# Tuning an antibody Fv against a Pseudomonas NTF2-family protein

The target is a nuclear transport factor 2 (NTF2) family protein from an unclassified Pseudomonas, possibly just one domain of it.

Target sequence: MSNENQTVKSREIALDYLSRVSSGDIDKALELLSSDAKVWFPDKGHMNREELRDILKYAKTCFVDRIALVPYGVTAEGERVAVEVKGDAALKSGAAYDNKYHFLFIVKDGLITDLREYLDTIPAQKAFWS

Starting antibody Fv, VH and VL: VH: QVQLQQSDAELVKPGASVKISCKASGYAFTPGGIHWAKQKPEQGLEWIGYIRPFDDYTKYNEKFKGKATLTADKSSSTAYMQLNSLTSEDSAVYFCKRNKLDHWGQGTTLTVSS VL: DIQMTQSPASLSVSVGETVTITCRASENIKNRLAWYQQKQGKSPQLLVYAAKYLEDGVPSRFSGSGSGTQYSLKINSLQSEDFGSYYCQHVYKLPYTFGGGTRLEIK

Folding the sequences together gives this model.
């Protein structure tokens, strides 16, 4: 597979992950991760795929419906995909949650092996973790 | 299934301390906050404060600063509230709850008798 | 602190009646309000969140409404299982205060 084909596939998998999370299909989103995937958040540190499942399922319980995750910039090179994302949701608290994310994905053999989710941690703490 | 299981009712003397536990199951404990509330008969509910188990960050209602101390043990998925210098005014049912809105523990009745 | 003034404090009604419980906040809480039901000897249960949305499993005879400083919980065609106490709570800013409660009793 050419490097150009690898870049296209990596990009498609990263965007598909974001789409599945946005739709609330958490288990299906995690099918795109390898079983030994390494996950990282700035405020939570390193975690595995199953810890990510629990986090995403918990965050989902905070939404009135779902979170809109809208990519607005994509940079991809081979296995690496960086995605700028705007997130918006109505919360059960009655608050409006909005955030900007920078996701870094490493994709190997058609699966996400590394996921680093950079975001503003203050809105997220208020929305989900307090 | 999300469950918050609180420790049993307590009967204690004035001036003592008590530590009420709240064991969480069915969800990821560490990222979410645990809130506490006090209910006296016929007086309704008062919000005490919350703890975030991830980093032990706490916030208290000013009325309960010095009275209540919130802690958490991530390894056992258990939050604790310690109440100090007990008086009859502390006799109440105490609830833990997950985050600011949903799932409540069953309550722990505290009786402070002279 | 935001004061939550809930009324009435108690209400004696018959099955089949329509009941409205009100909650007034001392300042705009921007729909960040929850309603809870507490049956005798039990913990509170979430009925309504964000002023107007029903929690899963709550019968459609319950409805929440309001905005700003004025909020209401309405129970259409009251059922025997609806008797108990009702509380509002804001989750706008700390401390997250509760209304004084409404005890709903059988006439």
């Amino acid at each position: 597979m050419s490097n150009e084909n690898q870049t296209v596939k990596s990009r498609e998998i990263a965007l598909d992950y974001l789409s599945r999370v946005s739709s609330g299909d958490i288990d299906k989103a995690l099918e795109l991760l390898s079983s030994d995937a390494k996950v990282w958040f700035p405020d939570k540190g390193h975690m595995n795929r199953e810890e990510l499942r629990d986090i995403l399922k918990y965050a989902k319980t905070c939404f009135v419906d779902r979170i809109a995750l809208v990519p607005y910039g994509v940079t991809a090179e081979g296995e690496r995909v960086a995605v700028e994302v705007k997130g918006d949701a109505a919360l059960k608290s009655g608050a409006a949650y909005d955030n900007k994310y920078h996701f870094l994905f490493i994709v190997k053999d058609g699966l996400i092996t590394d996921l680093r989710e950079y975001l503003d941690t203050i809105p997220a703490q208020k929305a989900f973790w307090s | 299934q999300v469950q918050l299981q609180q420790s049993d009712a307590e009967l204690v003397k004035p001036g003592a301390s008590v530590k009420i536990s709240c064991k969480a199951s069915g969800y990821a404990f560490t990222p979410g906050g645990i809130h506490w509330a006090k209910q006296k008969p016929e007086q309704g509910l008062e919000w005490i404060g919350y703890i975030r188990p991830f980093d032990d960050y706490t916030k208290y209602n000013e009325k309960f600063k010095g009275k209540a101390t919130l802690t958490a043990d991530k390894s056992s998925s258990t939050a604790y509230m310690q109440l100090n210098s007990l008086t009859s005014e502390d006799s109440a049912v105490y609830f833990c709850k997950r985050n600011k809105l949903d799932h409540w523990g069953q309550g722990t009745t505290l009786t402070v008798s002279s | 602190d935001i004061q939550m003034t809930q009324s009435p404090a108690s209400l004696s009604v018959s099955v089949g009646e329509t009941v409205t419980i009100t909650c007034r906040a001392s300042e705009n809480i921007k729909n960040r309000l929850a309603w809870y039901q507490q049956k005798q000897g039990k913990s509170p249960q979430l009925l309504v969140y964000a002023a107007k949305y029903l929690e899963d499993g709550v019968p459609s005879r319950f409805s929440g409404s309001g905005s700003g400083t004025q909020y209401s919980l309405k129970i259409n065609s009251l059922q025997s299982e609806d008797f108990g106490s009702y509380y509002c709570q804001h989750v706008y800013k700390l401390p997250y205060t509760f209304g004084g409660g409404t005890r709903l009793e059988i006439k």

The target site includes helical residues (Asp54, Ile55, Tyr58, Gln125 to Ala127), strand residues (Lys44, Gly94, Ala95) and loop residues (Val64, Lys92, Ser93, Trp129, Ser130). Binder residues are marked VH or VL and numbered sequentially along each chain; unmarked residues are the target's.

Nothing here is measured in a lab: structures and outcomes alike are computed. Each variant is built on and compared with the baseline, the best design so far.

## 1. VH Lys100Arg

Could VH Lys100Arg, in CDR-H3, weaken the interaction with the target?

Prediction: Yes, it likely weakens it. The lysine hydrogen-bonds to the backbone of Lys126, whereas arginine rests against Thr61 instead. The charge is unchanged, so the broader guanidinium group probably fits this backbone site less well. The baseline stands.

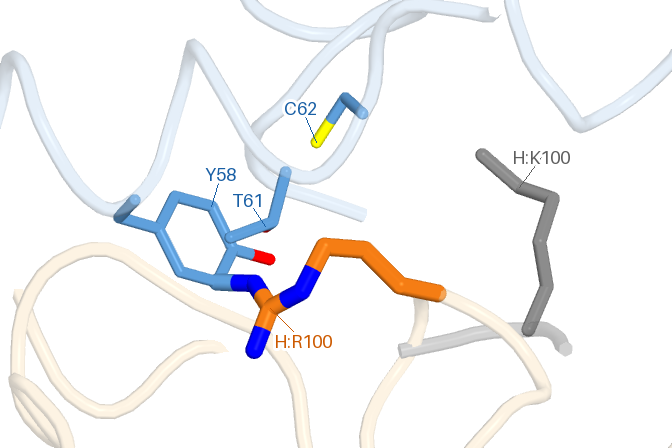
VH Lys100Arg near Tyr58, Thr61 and Cys62, with the old binder laid onto the new pose, the old side chain gray, the new one orange and target residues blue. Dashes in these pictures mark polar contacts in a single prediction; the text follows the consensus of the predictions, so the two can differ.

## 2. VL Tyr49Leu and VL Val91Gly

Hypothetically, would VL Tyr49Leu, in the framework, plus VL Val91Gly, in CDR-L3, make binding worse or better?

Prediction: Much worse. In the baseline, the tyrosine lies against Lys92 and the valine against Ser93. The variant has no reliable modelled placement, so its contacts cannot be read. Both mutations remove bulk beside the same target loop, but their effects cannot be separated. Neither is kept.

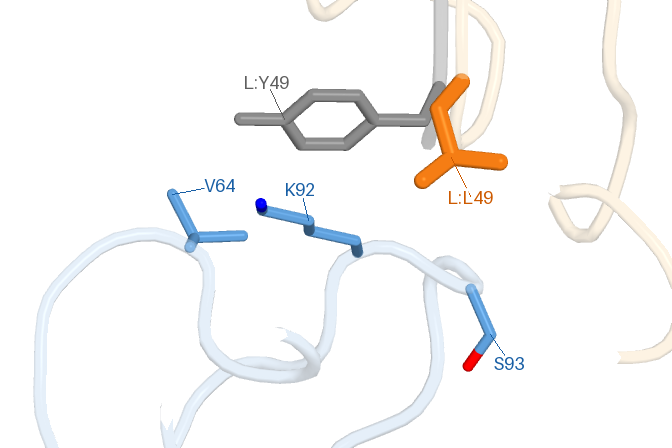
VL Tyr49Leu beside Val64, Lys92 and Ser93.

## 3. VH Arg52Trp and VL Arg32Leu

Assume VH Arg52Trp, in CDR-H2, and VL Arg32Leu, in CDR-L1, are introduced. Is binding predicted to drop?

Prediction: Yes, sharply. VH Arg52 touches Gln125 and Trp129, while VL Arg32 lies along Ser93, Gly94 and Ala95. With both flexible, charged side chains made hydrophobic, the binder's position becomes uncertain. Either mutation or both could be responsible, and the pair is dropped.

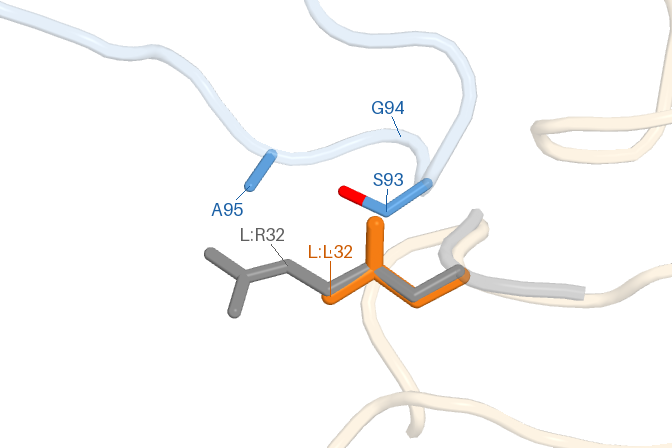
VL Arg32Leu near Ser93, Gly94 and Ala95, with the variant laid onto the earlier design's pose.

## 4. VL Tyr49Asp

Could VL Tyr49Asp, in the framework, weaken the interaction?

Prediction: Yes, it likely weakens it greatly. The tyrosine's contact with Lys92 gives way to a complex with no dependable arrangement. Although aspartate could in principle pair with lysine, this position seems to need a broad surface for the lysine's hydrocarbon stem. VL Glu55 already supplies a negative partner. Tyrosine stays.

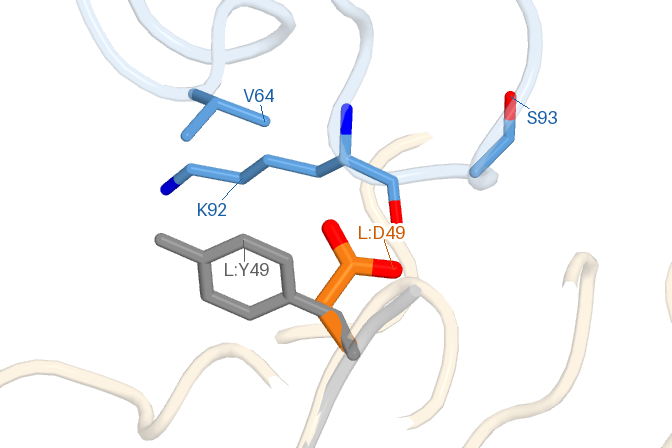
VL Tyr49Asp near Val64, Lys92 and Ser93, with the variant laid onto the earlier design's pose.

## 5. VL Tyr49Ile

Hypothetically, would VL Tyr49Ile make this binder worse or better at binding the target?

Prediction: Worse. Isoleucine still touches Lys92, but the salt bridge from VL Glu55 to that lysine disappears. VL Arg32 also leaves Ser93, and VL Tyr53 leaves Val64. Hydrophobicity alone appears insufficient: the flat ring may hold Lys92 in place for its neighbours. The baseline is unchanged.

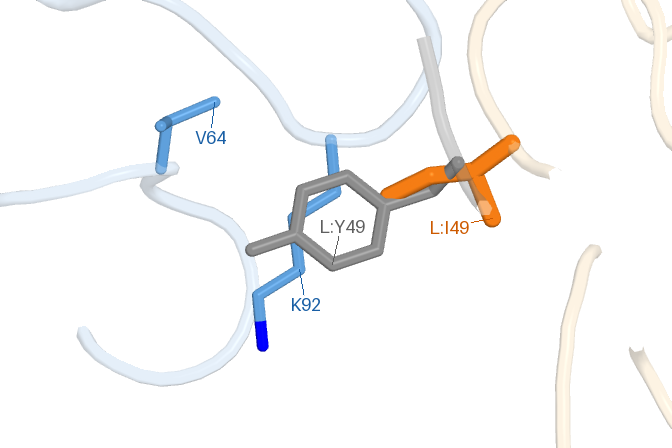
VL Tyr49Ile beside Val64 and Lys92.

## 6. VH Asn99Leu

Assume VH Asn99Leu is introduced in CDR-H3. Is binding predicted to drop?

Prediction: Yes, it is predicted to drop. Asparagine only grazes Tyr58, and leucine makes fuller contact with it, so contact alone does not explain the result. Losing an amide capable of hydrogen bonding may cost more than the packing gains. Asparagine is retained.

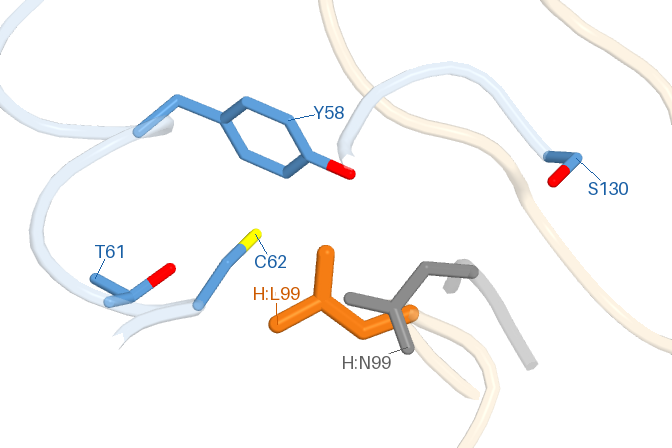
VH Asn99Leu among Tyr58, Thr61, Cys62 and Ser130.

## 7. VH Tyr50Phe and VL Tyr49Asp

Could VH Tyr50Phe, in CDR-H2, together with VL Tyr49Asp weaken the interaction?

Prediction: Yes, it likely weakens it severely. The original tyrosines meet Ser130 and Lys92 respectively, but the variant cannot be placed with confidence. VL Tyr49Asp alone already has this effect, so little is learned about removing the VH Tyr50 hydroxyl. Both are discarded.

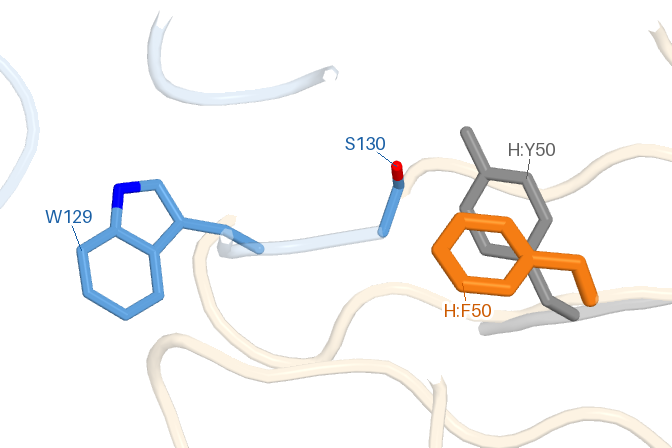
VH Tyr50Phe near Trp129 and Ser130, with the variant laid onto the earlier design's pose.

## 8. VH Gly33Ala

Hypothetically, would VH Gly33Ala, in CDR-H1, make binding worse or better?

Prediction: Better. Glycine merely brushes Tyr58, whereas alanine sits against Ser130, the last residue of the target sequence. The added methyl probably fills a small gap and may also steady the loop. This variant becomes the baseline.

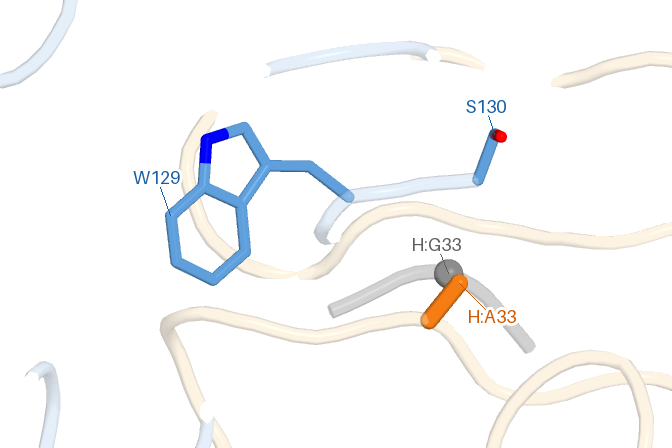
VH Gly33Ala beside Trp129 and Ser130.

## 9. VL Arg32Val

Assume VL Arg32Val is introduced in CDR-L1. Is binding predicted to drop?

Prediction: No, it is predicted to rise. Valine covers Ser93, Gly94 and Ala95, just as arginine does. Elsewhere, VH Leu101 gains contact with Ser93 and VL Tyr53 loses Val64. A compact, beta-branched side chain plausibly fits these small residues without the cost of immobilizing a long, charged one. The mutation joins VH Gly33Ala in the baseline.

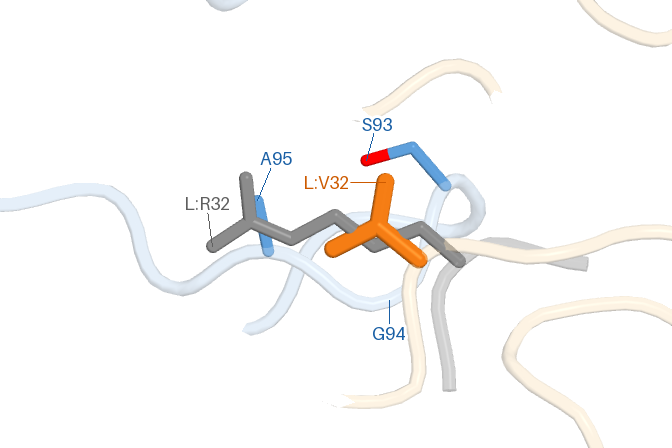
VL Arg32Val against Ser93, Gly94 and Ala95.

## 10. VH Tyr50Asp

Could VH Tyr50Asp, in CDR-H2, weaken the interaction?

Prediction: Yes, it likely weakens it substantially. Tyrosine leans on Ser130, while aspartate makes no lasting target contact. The hydrogen bonds from VH His35 to the Ser130 backbone and from VH Lys100 to Ser130 also vanish. VH Pro31 trades Asp54 for Trp129, and VL Tyr53 regains Val64.

The ring seems to support the target's C-terminal end, where a short acid might also be repelled by the terminal carboxylate. The baseline holds.

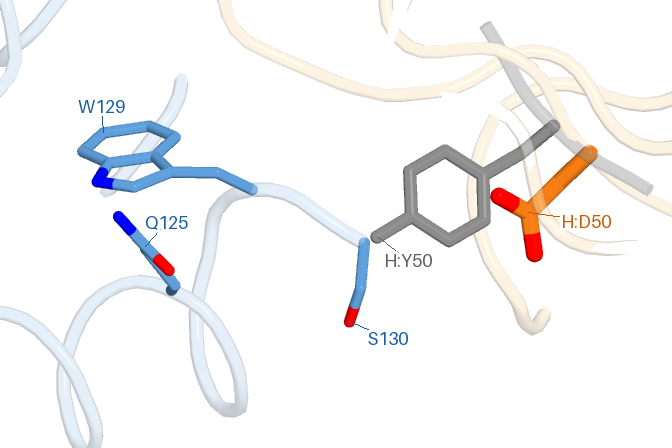
VH Tyr50Asp near Gln125, Trp129 and Ser130.

## 11. VH Phe54Tyr and VL Ala50Gly

Hypothetically, would VH Phe54Tyr, in CDR-H2, plus VL Ala50Gly, in CDR-L2, make binding worse or better?

Prediction: Worse. Either aromatic ring lies against Lys44, and VL position 50 keeps its backbone-to-backbone hydrogen bond with Lys92. However, the salt bridge between VL Glu55 and Lys92 is lost. Glycine may loosen CDR-L2, though neither mutation is tested alone. Neither carries forward.

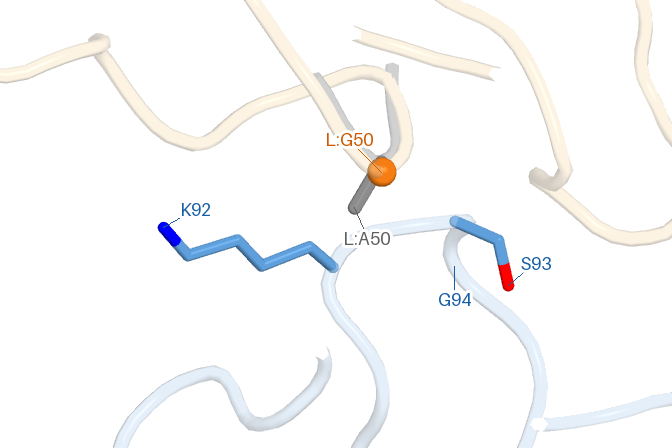
VL Ala50Gly beside Lys92, Ser93 and Gly94.

## 12. VL Tyr92Gln

Assume VL Tyr92Gln is introduced in CDR-L3. Is binding predicted to drop?

Prediction: No, it is predicted to stay about level. Neither tyrosine nor glutamine touches the target consistently, which probably explains why such different side chains are tolerated. The baseline keeps tyrosine.

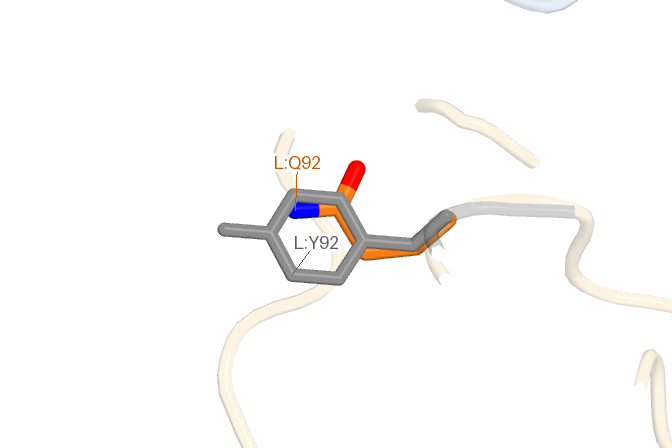
VL Tyr92Gln, with no target residue close enough to be drawn.

## 13. VH Gly32Ala and VH Arg52Lys

Could VH Gly32Ala, in CDR-H1, together with VH Arg52Lys, in CDR-H2, weaken the interaction?

Prediction: Unlikely; the pair should strengthen it. Alanine turns glycine's faint contact with Tyr58 into real packing. In this baseline, VH Arg52 touches Trp129 and hydrogen-bonds to its backbone; lysine instead lies against Gln125 and hydrogen-bonds to it. VH His35 loses its bond to the Ser130 backbone.

The extra methyl, the new polar pairing or both could account for the gain. Both mutations enter the baseline.

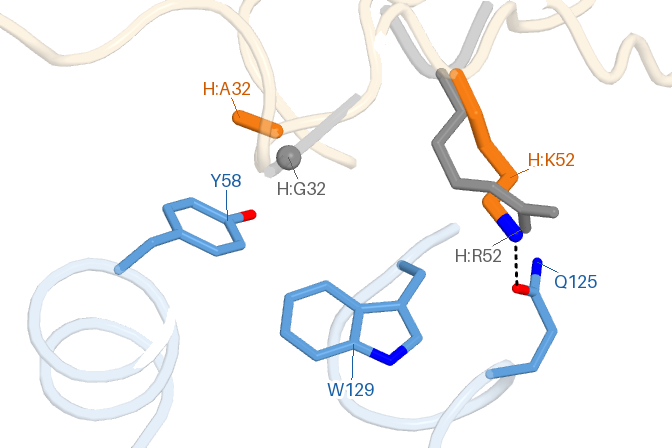
VH Arg52Lys and VH Gly32Ala with Tyr58, Gln125 and Trp129.

## 14. VL Val32Thr

Hypothetically, would VL Val32Thr, in CDR-L1, make binding worse or better?

Prediction: Neither; it should stay about the same. Threonine has nearly valine's shape and keeps the contacts with Ser93, Gly94 and Ala95, though VH Leu101 loses Ser93. Shape appears to matter more here than strict hydrophobicity. Valine remains.

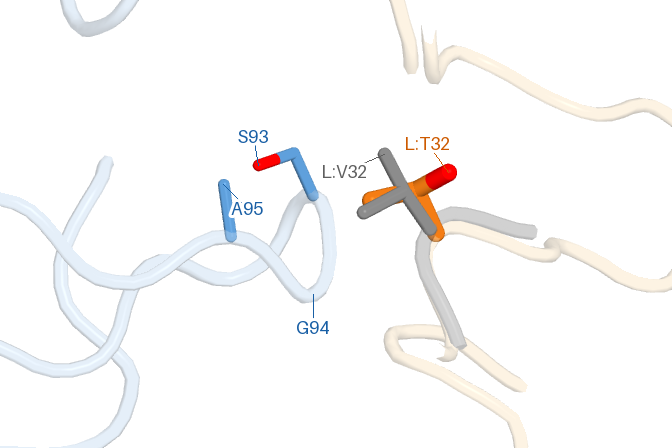
VL Val32Thr against Ser93, Gly94 and Ala95.

## The best design

Variant 13 is the best overall, carrying VH Gly32Ala, VH Gly33Ala, VH Arg52Lys and VL Arg32Val. Its interface is confidently modelled, and it is predicted to bind far better than the starting Fv.

Final sequences: VH: QVQLQQSDAELVKPGASVKISCKASGYAFTPAAIHWAKQKPEQGLEWIGYIKPFDDYTKYNEKFKGKATLTADKSSSTAYMQLNSLTSEDSAVYFCKRNKLDHWGQGTTLTVSS VL: DIQMTQSPASLSVSVGETVTITCRASENIKNVLAWYQQKQGKSPQLLVYAAKYLEDGVPSRFSGSGSGTQYSLKINSLQSEDFGSYYCQHVYKLPYTFGGGTRLEIK

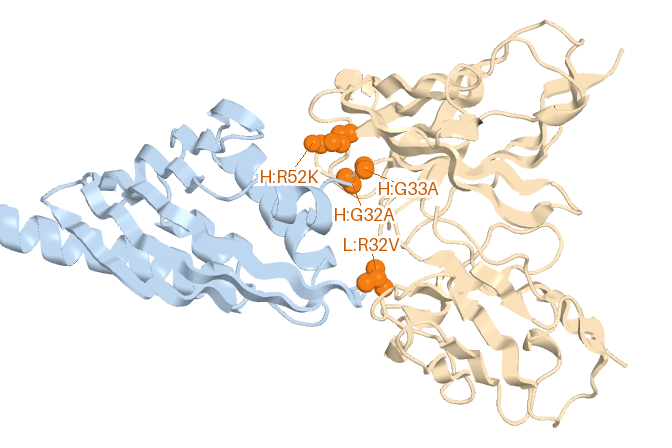
The whole final complex, with the target pale blue, the binder pale orange and side chains that differ from the start as orange spheres.

## What this target wants from a binder

Around Lys92, the predictions favor an aromatic ring at VL Tyr49, a salt bridge from VL Glu55 and a backbone hydrogen bond from VL Ala50. Along Ser93 to Ala95, they favor compact valine or threonine at VL position 32, with VL Val91 and VH Leu101 also meeting Ser93.

At the target's C-terminal end, they favor VH Tyr50 against Ser130, alanine at VH position 33, and VH Lys100 bonding to Ser130 and the Lys126 backbone. In the final model, VH Tyr50 and VH Lys52 hydrogen-bond to Gln125. Tyr58 takes small packing partners, VH Pro31 and VH Ala32, and a hydrogen bond from VH Asn99. The support for VH Ala32 and VH Lys52 applies only to the pair.

The predictions argue against aspartate at either key tyrosine, isoleucine at VL position 49, leucine at VH position 99 and arginine at VH position 100. Overall, they favor keeping the aromatic and polar anchors while refining the fit with small side chains.